# Shaping a nanobody against an archaeal tetraphosphatase

A protein surface that mixes aromatic rings, charged side chains and exposed loop backbone poses a hard chemical problem. A binder has to cover the greasy patches while compensating each polar group it buries for the water that group loses. The site considered here, on an archaeal bis(5'-nucleosyl)-tetraphosphatase (asymmetrical), presented such a mixture to a nanobody (VHH).

Target sequence: MGREISAAAVVYYEKQFLLLKYELGHWEFVKGHVEEGESPKDTVMRELREETGITEAKLMDGFKETYDYFFKKEGETIYKKVYCFLIRSETEKVELSFEHVDYRWLPFEKAIEKATYKNAKTILRKAKKFLELKTK

Starting nanobody: QVQLVESGGGLVQAGGSLRLSCAASGFTSSIYRMGWYRQAPGKQRELVAAISGSGRTYYADFVEGRFTISRGNAKNTVYLQMNSLSVEDTAVYYCATLVRYPPTDKNVYWGQGTQVTVSS

The two are predicted to dock like this:
Amino acid sequence: MGREISAAAVVYYEKQFLLLKYELGHWEFVKGHVEEGESPKDTVMRELREETGITEAKLMDGFKETYDYFFKKEGETIYKKVYCFLIRSETEKVELSFEHVDYRWLPFEKAIEKATYKNAKTILRKAKKFLELKTK
Amino acid sequence: QVQLVESGGGLVQAGGSLRLSCAASGFTSSIYRMGWYRQAPGKQRELVAAISGSGRTYYADFVEGRFTISRGNAKNTVYLQMNSLSVEDTAVYYCATLVRYPPTDKNVYWGQGTQVTVSS
């Protein structure tokens, strides 16, 4: 059984959260594999740039969430752990990679409805709570 | 085991044309999308064009109608027709594939690259 590590980001701009759409209709966060030589933080900032073109953004200290699951990859079962971060974007401008066909900036309630998977909904709730409680 | 092989690069004068090809092999999962990226020395790799299994295409703004992406009959081959080339198009061109692993996973696989050099 193989093991993989990925990093994902809840990205927000002015109380709206970013979701990305795949061609089959699934709505997900920015997410990608942690590559050799990277920390999960390095990965999430790289994936943000690669998947959305966003470079003017701040990773929010103190938000650290994880989830895990199994999937099949080329005939092998893989255990995946995902490190989740919260990122404040300084822009709403998005330039998608070839991985996605659409995007939306949505207020929390609509983002919860739009997100396809339970893990994403759970992380959105934790991000909303963190933002309500955060101190400068 | 999985392999992407690019071909068709080379030296061409400004205003000229090149046709890049990429053949993908060794995948047991469906290739969801194929595309071309490029990277000039000292710059970040940037998306040029992409095509889905359904034939839907995407082009970066800098392409400005000069390039056309297409898939071969076997769907494991992708082409990039590059017309009206300028010196700014000089780069290593990489073939890329997006493979989905249900329910939520994906991976991007890369070829070795083919050099395109446009002389003035």

All structures and binding changes came from a model's predictions for each variant, and none was measured. Each candidate was built on, and compared with, the best design up to that point, called the parent. Numbering runs sequentially along each chain and follows no antibody scheme. Edits were always to the binder.

## Candidate 1: Y101Q

For Y101Q, the model expected binding to fall. The edit exchanged an aromatic ring in CDR3, the third binding loop, for a flexible amide. The starting design had no reliable pose on the target, so the decline could not be traced to a contact, and the start remained the parent.

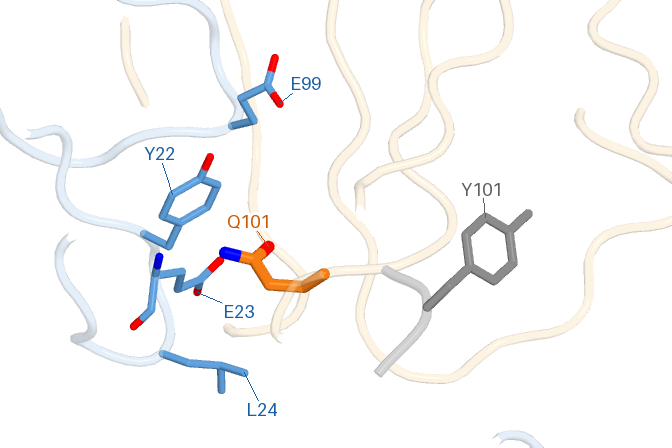
Y101Q near target Y22, E23, L24 and E99, with the old binder overlaid on the new pose, the old side chain gray, the new one orange and target residues blue. Throughout, dashed lines are the polar contacts of just the one model drawn; the text goes by what most predictions agree on, which may be fewer bonds.

## Candidate 2: Y101L

The Y101L variant's predicted affinity appeared lower than the parent's, and the edit was dropped. Again, neither pose was dependable. Since both a polar and an aliphatic replacement had fallen short, something particular to tyrosine, perhaps its flat ring, seemed useful here.

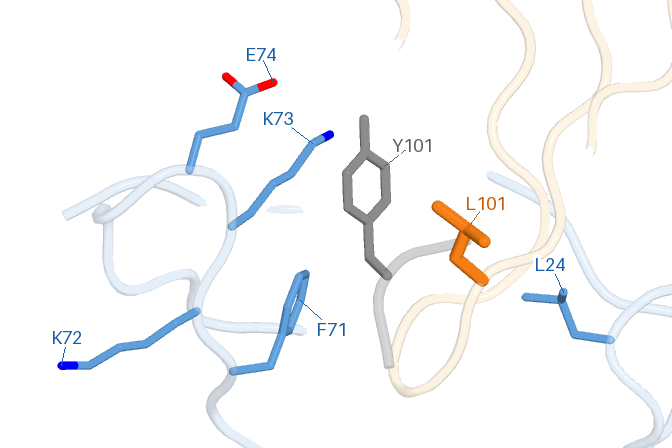
Y101L with target L24, F71, K72, K73 and E74.

## Candidate 3: G35E

When G35E was introduced, the computed verdict was impaired binding. Glutamate added bulk and charge at the end of CDR1, where glycine had no side chain. Space may have been tight, but there was no trustworthy pose to check this against. Glycine stayed.

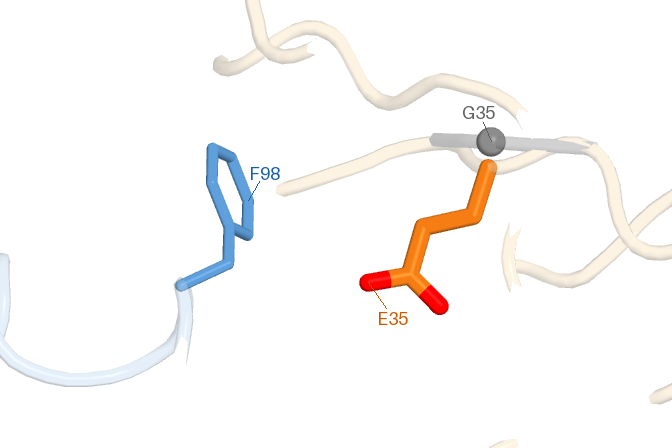
G35E near target F98, with the old binder superimposed on the new pose.

## Candidate 4: R56F and D105F

In silico, the affinity of the variant with R56F and D105F declined relative to the parent. Charged residues in CDR2 and CDR3 both became hydrophobic rings. With the placement still uncertain and the edits made together, neither could be blamed individually, and neither was kept.

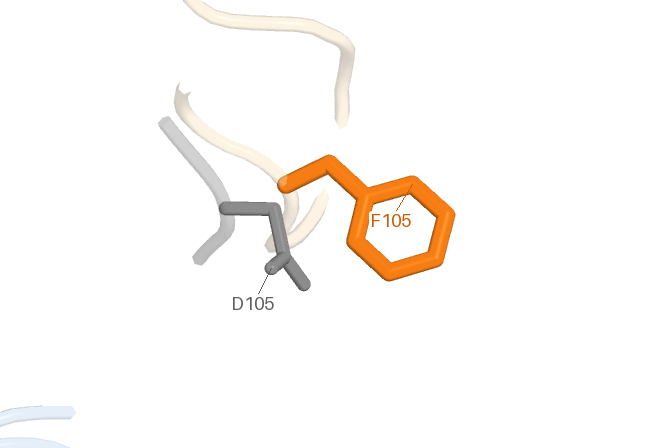
D105F, with the old binder overlaid on the new pose and no target residue near enough to draw.

## Candidate 5: R100Y

The binder with R100Y was expected to bind more avidly than the parent. A credible pose now emerged, in which Y100 of CDR3 rested against target L24 and H26. A tyrosine ring offers a broad face to leucine and histidine, and it plausibly suited this patch better than a flexible, charged arginine. This candidate became the parent.

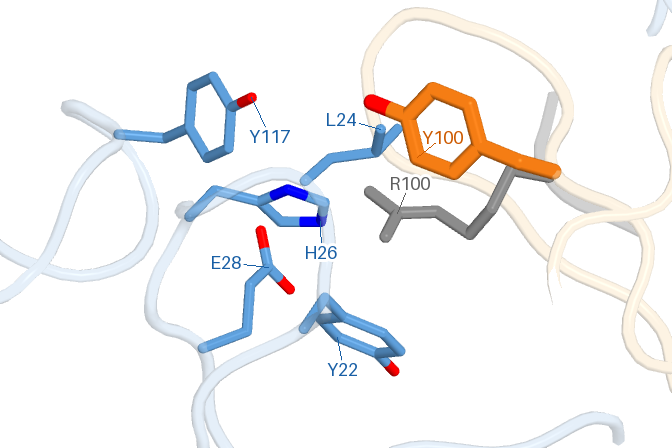
R100Y among target Y22, L24, H26, E28 and Y117.

## Candidate 6: T104Q

Against the parent, T104Q was predicted to make a better binder. In CDR3, T104 had simply leaned on target Y117. Q104 kept that contact, packed against target Y69, hydrogen-bonded to target E28 and N119, and made a backbone hydrogen bond to target K31. Binder P103 also settled against target F71.

Glutamine reaches farther than threonine, and its amide can both donate and accept hydrogen bonds, which probably let it engage the polar groups beyond the rings. The edit was carried forward.

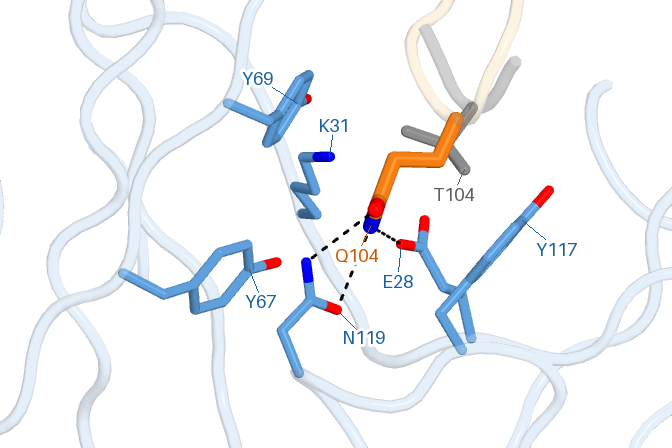
T104Q with target E28, K31, Y69, Y117 and N119.

## Candidate 7: Y58R and N107S

For Y58R together with N107S, the model expected binding to rise. In CDR2, Y58 had made no consistent contact, whereas R58 hydrogen-bonded to the backbone of target L96, S97 and H100. Arginine's guanidinium group is well suited to the exposed carbonyls of a loop. In CDR3, N107 had only grazed target K73, while S107 hydrogen-bonded to it.

Elsewhere, binder L98 gained packing against target Y22. Binder L47 lost its packing on target F98, S52 its hydrogen bond to target E23, and Q104 its backbone bond to target K31. The net gain could not be divided between the edits, and both passed into the new parent.

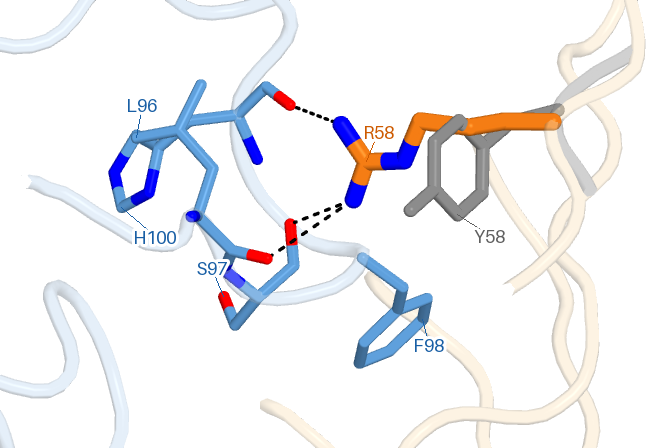
Y58R beside target L96, S97, F98 and H100.

## Candidate 8: Y101L and Q104D

With Y101L and Q104D, modelled affinity seemed lower than the parent's. Y101 had lain against target F71, K73 and E74 and hydrogen-bonded to E74, but leucine kept only the K73 packing. D104 gave up glutamine's contacts with target Y117 and N119, forming salt bridges to target K31 and K80 and hydrogen bonds to target Y67 and Y69. It also put negative charge near target E28, and binder D105 lost its hold on target Y69.

Repulsion and lost packing may have outweighed the new bonds, although Y101L had already fared poorly alone and aspartate's own effect remained unknown. Both edits were discarded.

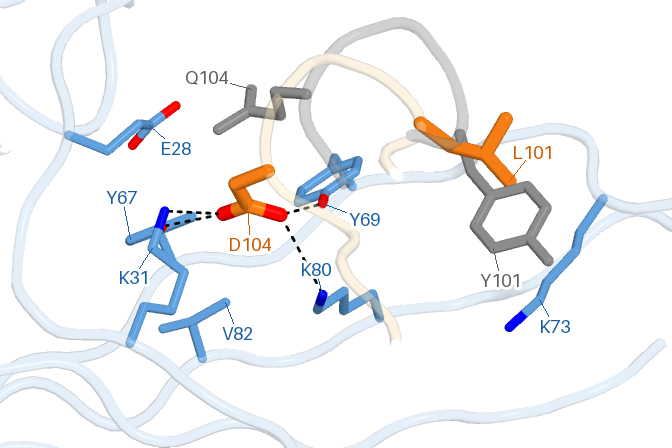
Q104D and Y101L with target E28, K31, Y67, Y69, K73 and K80.

## Candidate 9: F27Y and S52T

Once F27Y and S52T were introduced, the prediction was a severe impairment of binding. F27 in CDR1 had merely brushed target E74, as S52 in CDR2 had brushed target E23. Yet adding a hydroxyl to one and a methyl to the other left no reliable pose. Those faint contacts did not explain so large a loss, and the parent stood.

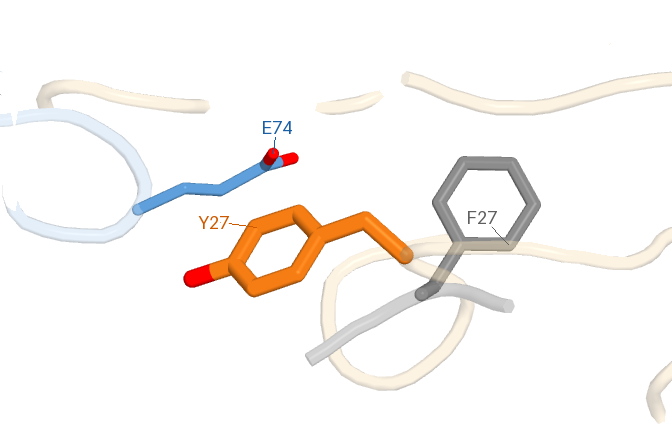
F27Y near target E74.

## Candidate 10: G35D and P103L

In silico, the pairing of G35D and P103L sent affinity far below the parent's. G35 had lightly touched target F98, and D35 found no lasting partner. P103 had packed against target F71 and made a backbone hydrogen bond to target Y117, whereas L103 packed against target Y69 and Y117.

CDR2 gained contacts, but binder R33 lost its salt bridge to target E23, and binder R33 and Y37 lost their bonds to the target F98 backbone. Either an unpaired charge or the loss of proline's rigidity could have been responsible. Neither edit was retained.

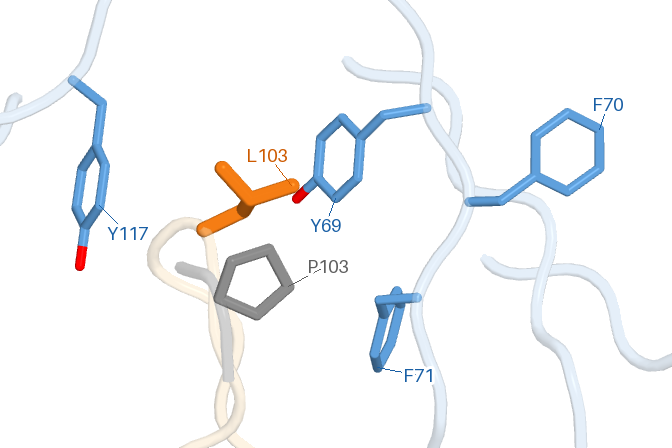
P103L with target Y69, F70, F71 and Y117.

## Candidate 11: R33K

The R33K binder was expected to hold the target less avidly than the parent. In CDR1, lysine preserved the salt bridge to target E23 and both the packing and the backbone bond with target F98, but it no longer packed against target E99. Binder R58 also lost its bond to target H100, and binder L98 its contact with target Y22. Charge alone was apparently no substitute for arginine's broad, flat tip, so R33 stayed.

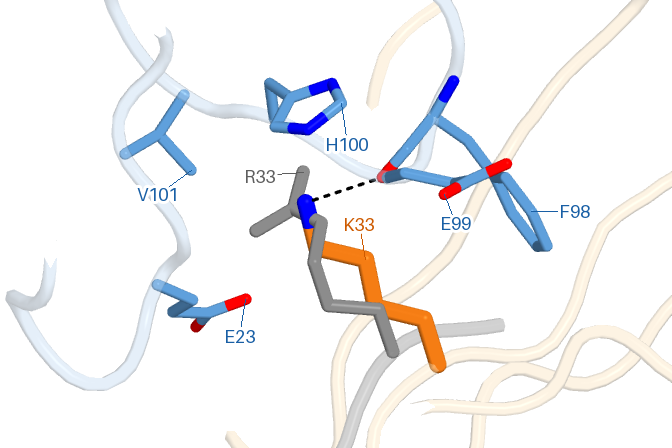
R33K with target E23, F98, E99 and H100.

## Candidate 12: A50W

Against the parent, A50W was predicted to leave a far poorer binder. Both alanine and tryptophan at this CDR2 position packed against target F98. With tryptophan, however, binder Y37 lost its bond to the F98 backbone, and binder R58 its bonds to target S97 and H100. New contacts from binder Y100 and K106 to target E99 did not compensate. The large ring probably pushed the target loop out of register, and the edit was rejected.

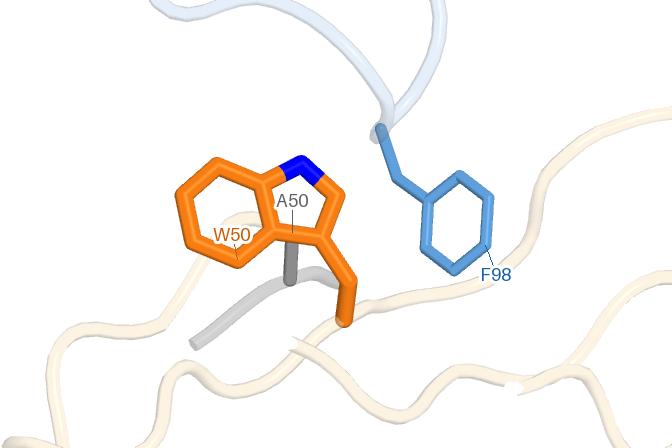
A50W beside target F98.

## Candidate 13: V99K

For V99K, the model expected binding to hold about level. In CDR3, valine had scarcely reached target E74, while lysine formed a salt bridge with it. In exchange, binder T28 lost its hydrogen bonds to that glutamate and binder Y101 its packing against it. The target residue seemed simply to have changed partners, and the parent was kept.

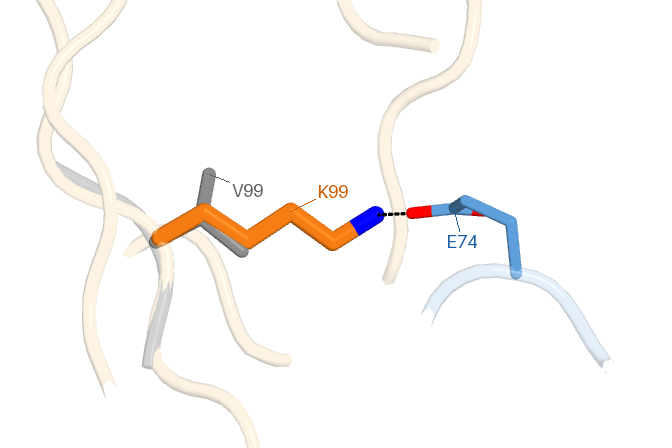
V99K beside target E74.

## Candidate 14: P103Y

The P103Y variant's computed affinity appeared far lower than the parent's. Tyrosine lay against target Y69 but gave up proline's packing on target F71 and its backbone bond to target Y117. Binder Q104 lost its bond to target N119, and binder L98 parted from target Y22. Proline restricts the backbone and may have held CDR3 in a shape that served its neighbours, a reading also consistent with the candidate containing P103L. Proline remained.

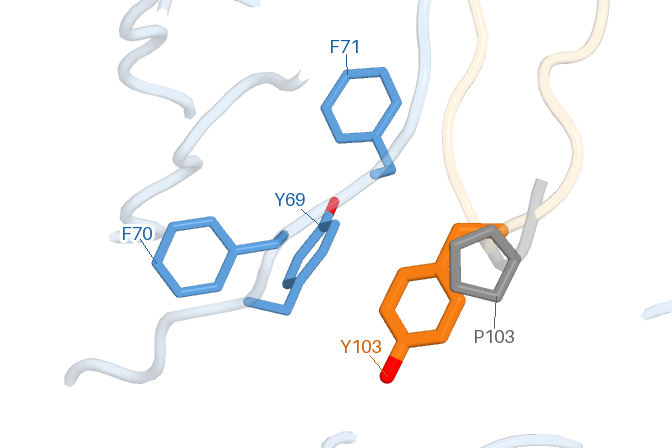
P103Y with target Y69, F70 and F71.

## Candidate 15: R58K

When R58K was introduced, the modelled verdict was greatly impaired binding. Arginine had bonded to the backbone of target L96, S97 and H100, while lysine reached only L96. The charge was unchanged, so the likely difference was geometry: a compact ammonium group cannot span a loop as guanidinium can. This single edit gave direct support for arginine at position 58, where it was retained.

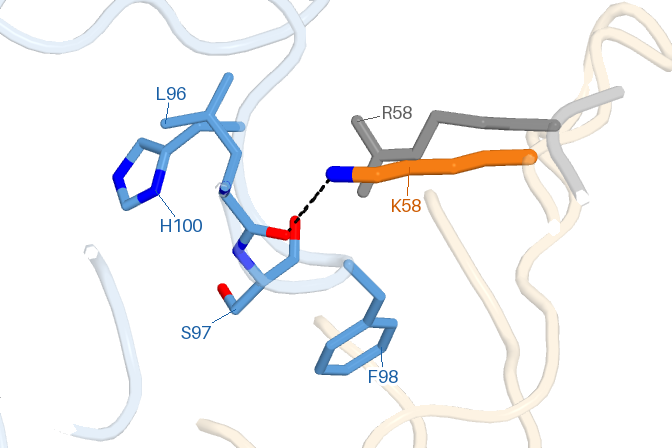
R58K with target L96, S97, F98 and H100.

## Candidate 16: Y101H and Q104G

In silico, the variant with Y101H and Q104G dropped steeply in affinity relative to the parent. H101 still packed against target F71 and K73 but lost target E74. G104 only skimmed target E28, K31 and Y117, without glutamine's packing or its bond to target N119. Binder S52 regained a bond to target E23, while binder S107 lost its bond to target K73. Shorter side chains and a looser loop may both have contributed, and neither edit went forward.

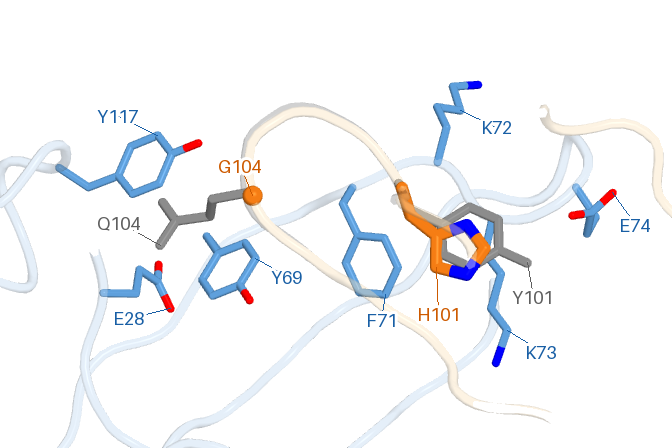
Y101H and Q104G with target E28, Y69, F71, K73, E74 and Y117.

## Candidate 17: R33M and A50W

The binder with R33M and A50W was expected to bind far less avidly than the parent. M33 packed against target F98 and E99 but could not reproduce arginine's salt bridge or hydrogen bond. W50 touched target F98, as alanine had, while binder Y37 lost its hold on that residue and binder R58 its bond to target S97.

New contacts from binder S52, S54 and R56 did not rescue the design. A50W had been very costly alone, so methionine's share was unclear. The parent was unchanged.

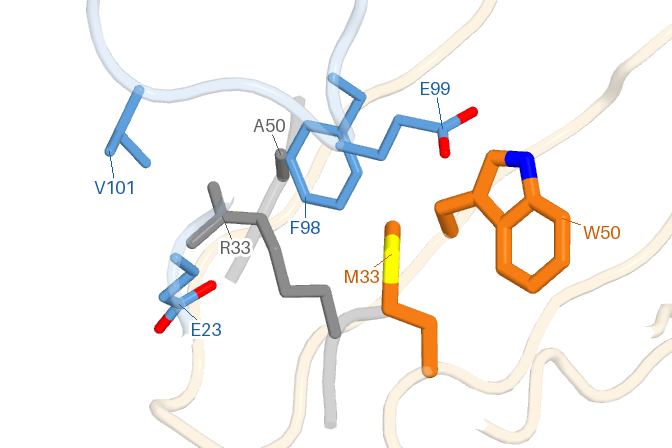
R33M and A50W with target E23, F98, E99 and V101.

## Candidate 18: K106F

Against the parent, K106F was predicted to leave binding essentially unchanged. In CDR3, K106 had packed against target Y22, bonded to the target K31 backbone and formed salt bridges with target E51 and E99. F106 packed against target Y22 and H26, and binder Y100 gained a hydrogen bond to H26. Salt bridges carry a cost in shed water, which may be why aromatic packing could stand in for them. The edit was not adopted.

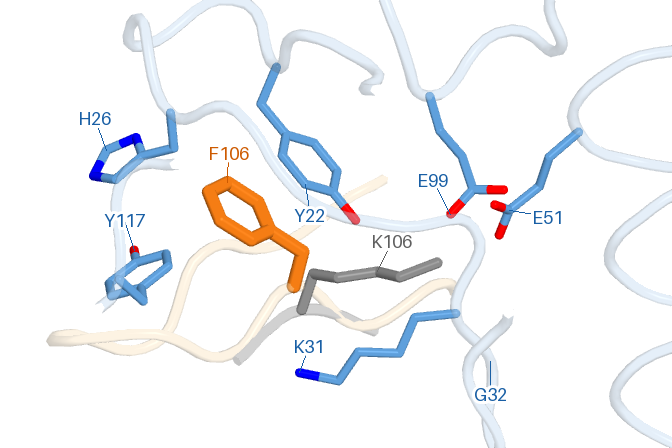
K106F with target Y22, H26, K31, E51 and E99.

## What this target wants from a binder

The best design was candidate 7, which carried Y58R, R100Y, T104Q and N107S. Its predicted binding was far better than that of the start, and its interface was modelled with moderate confidence.

Final nanobody: QVQLVESGGGLVQAGGSLRLSCAASGFTSSIYRMGWYRQAPGKQRELVAAISGSGRTRYADFVEGRFTISRGNAKNTVYLQMNSLSVEDTAVYYCATLVYYPPQDKSVYWGQGTQVTVSS

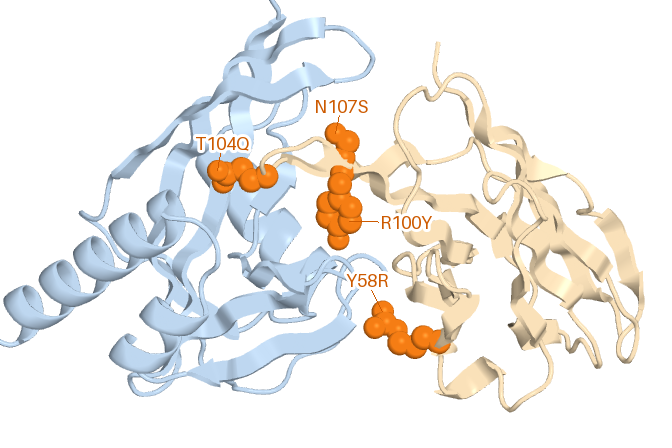
The whole final complex, with the target pale blue, the binder pale orange and the side chains that differ from the start as orange spheres.

Around the target's F98 loop, the predictions favored arginine at binder position 58 to span the backbone, and another at 33 to link that loop with target E23. Binder Y37, A50, A96, L98 and V108 surrounded the F98 ring, and the favored designs kept positions 35 and 50 small.

In CDR3, they favored tyrosine at 100 against target L24 and H26, tyrosine at 101 against target F71, K73 and E74, proline at 103, and a long, neutral amide at 104 reaching target N119. Binder S107 bonded to target K73, though its contribution was never isolated. Positions 99 and 106 each tolerated the one replacement tried.

The predictions argued against lysine in place of either arginine, a bulky ring at 50, and replacing Y101 or P103. Less conclusively, they also disfavored acids at 35. An added salt bridge did not by itself raise predicted binding, so each new contact had to be weighed against those lost elsewhere.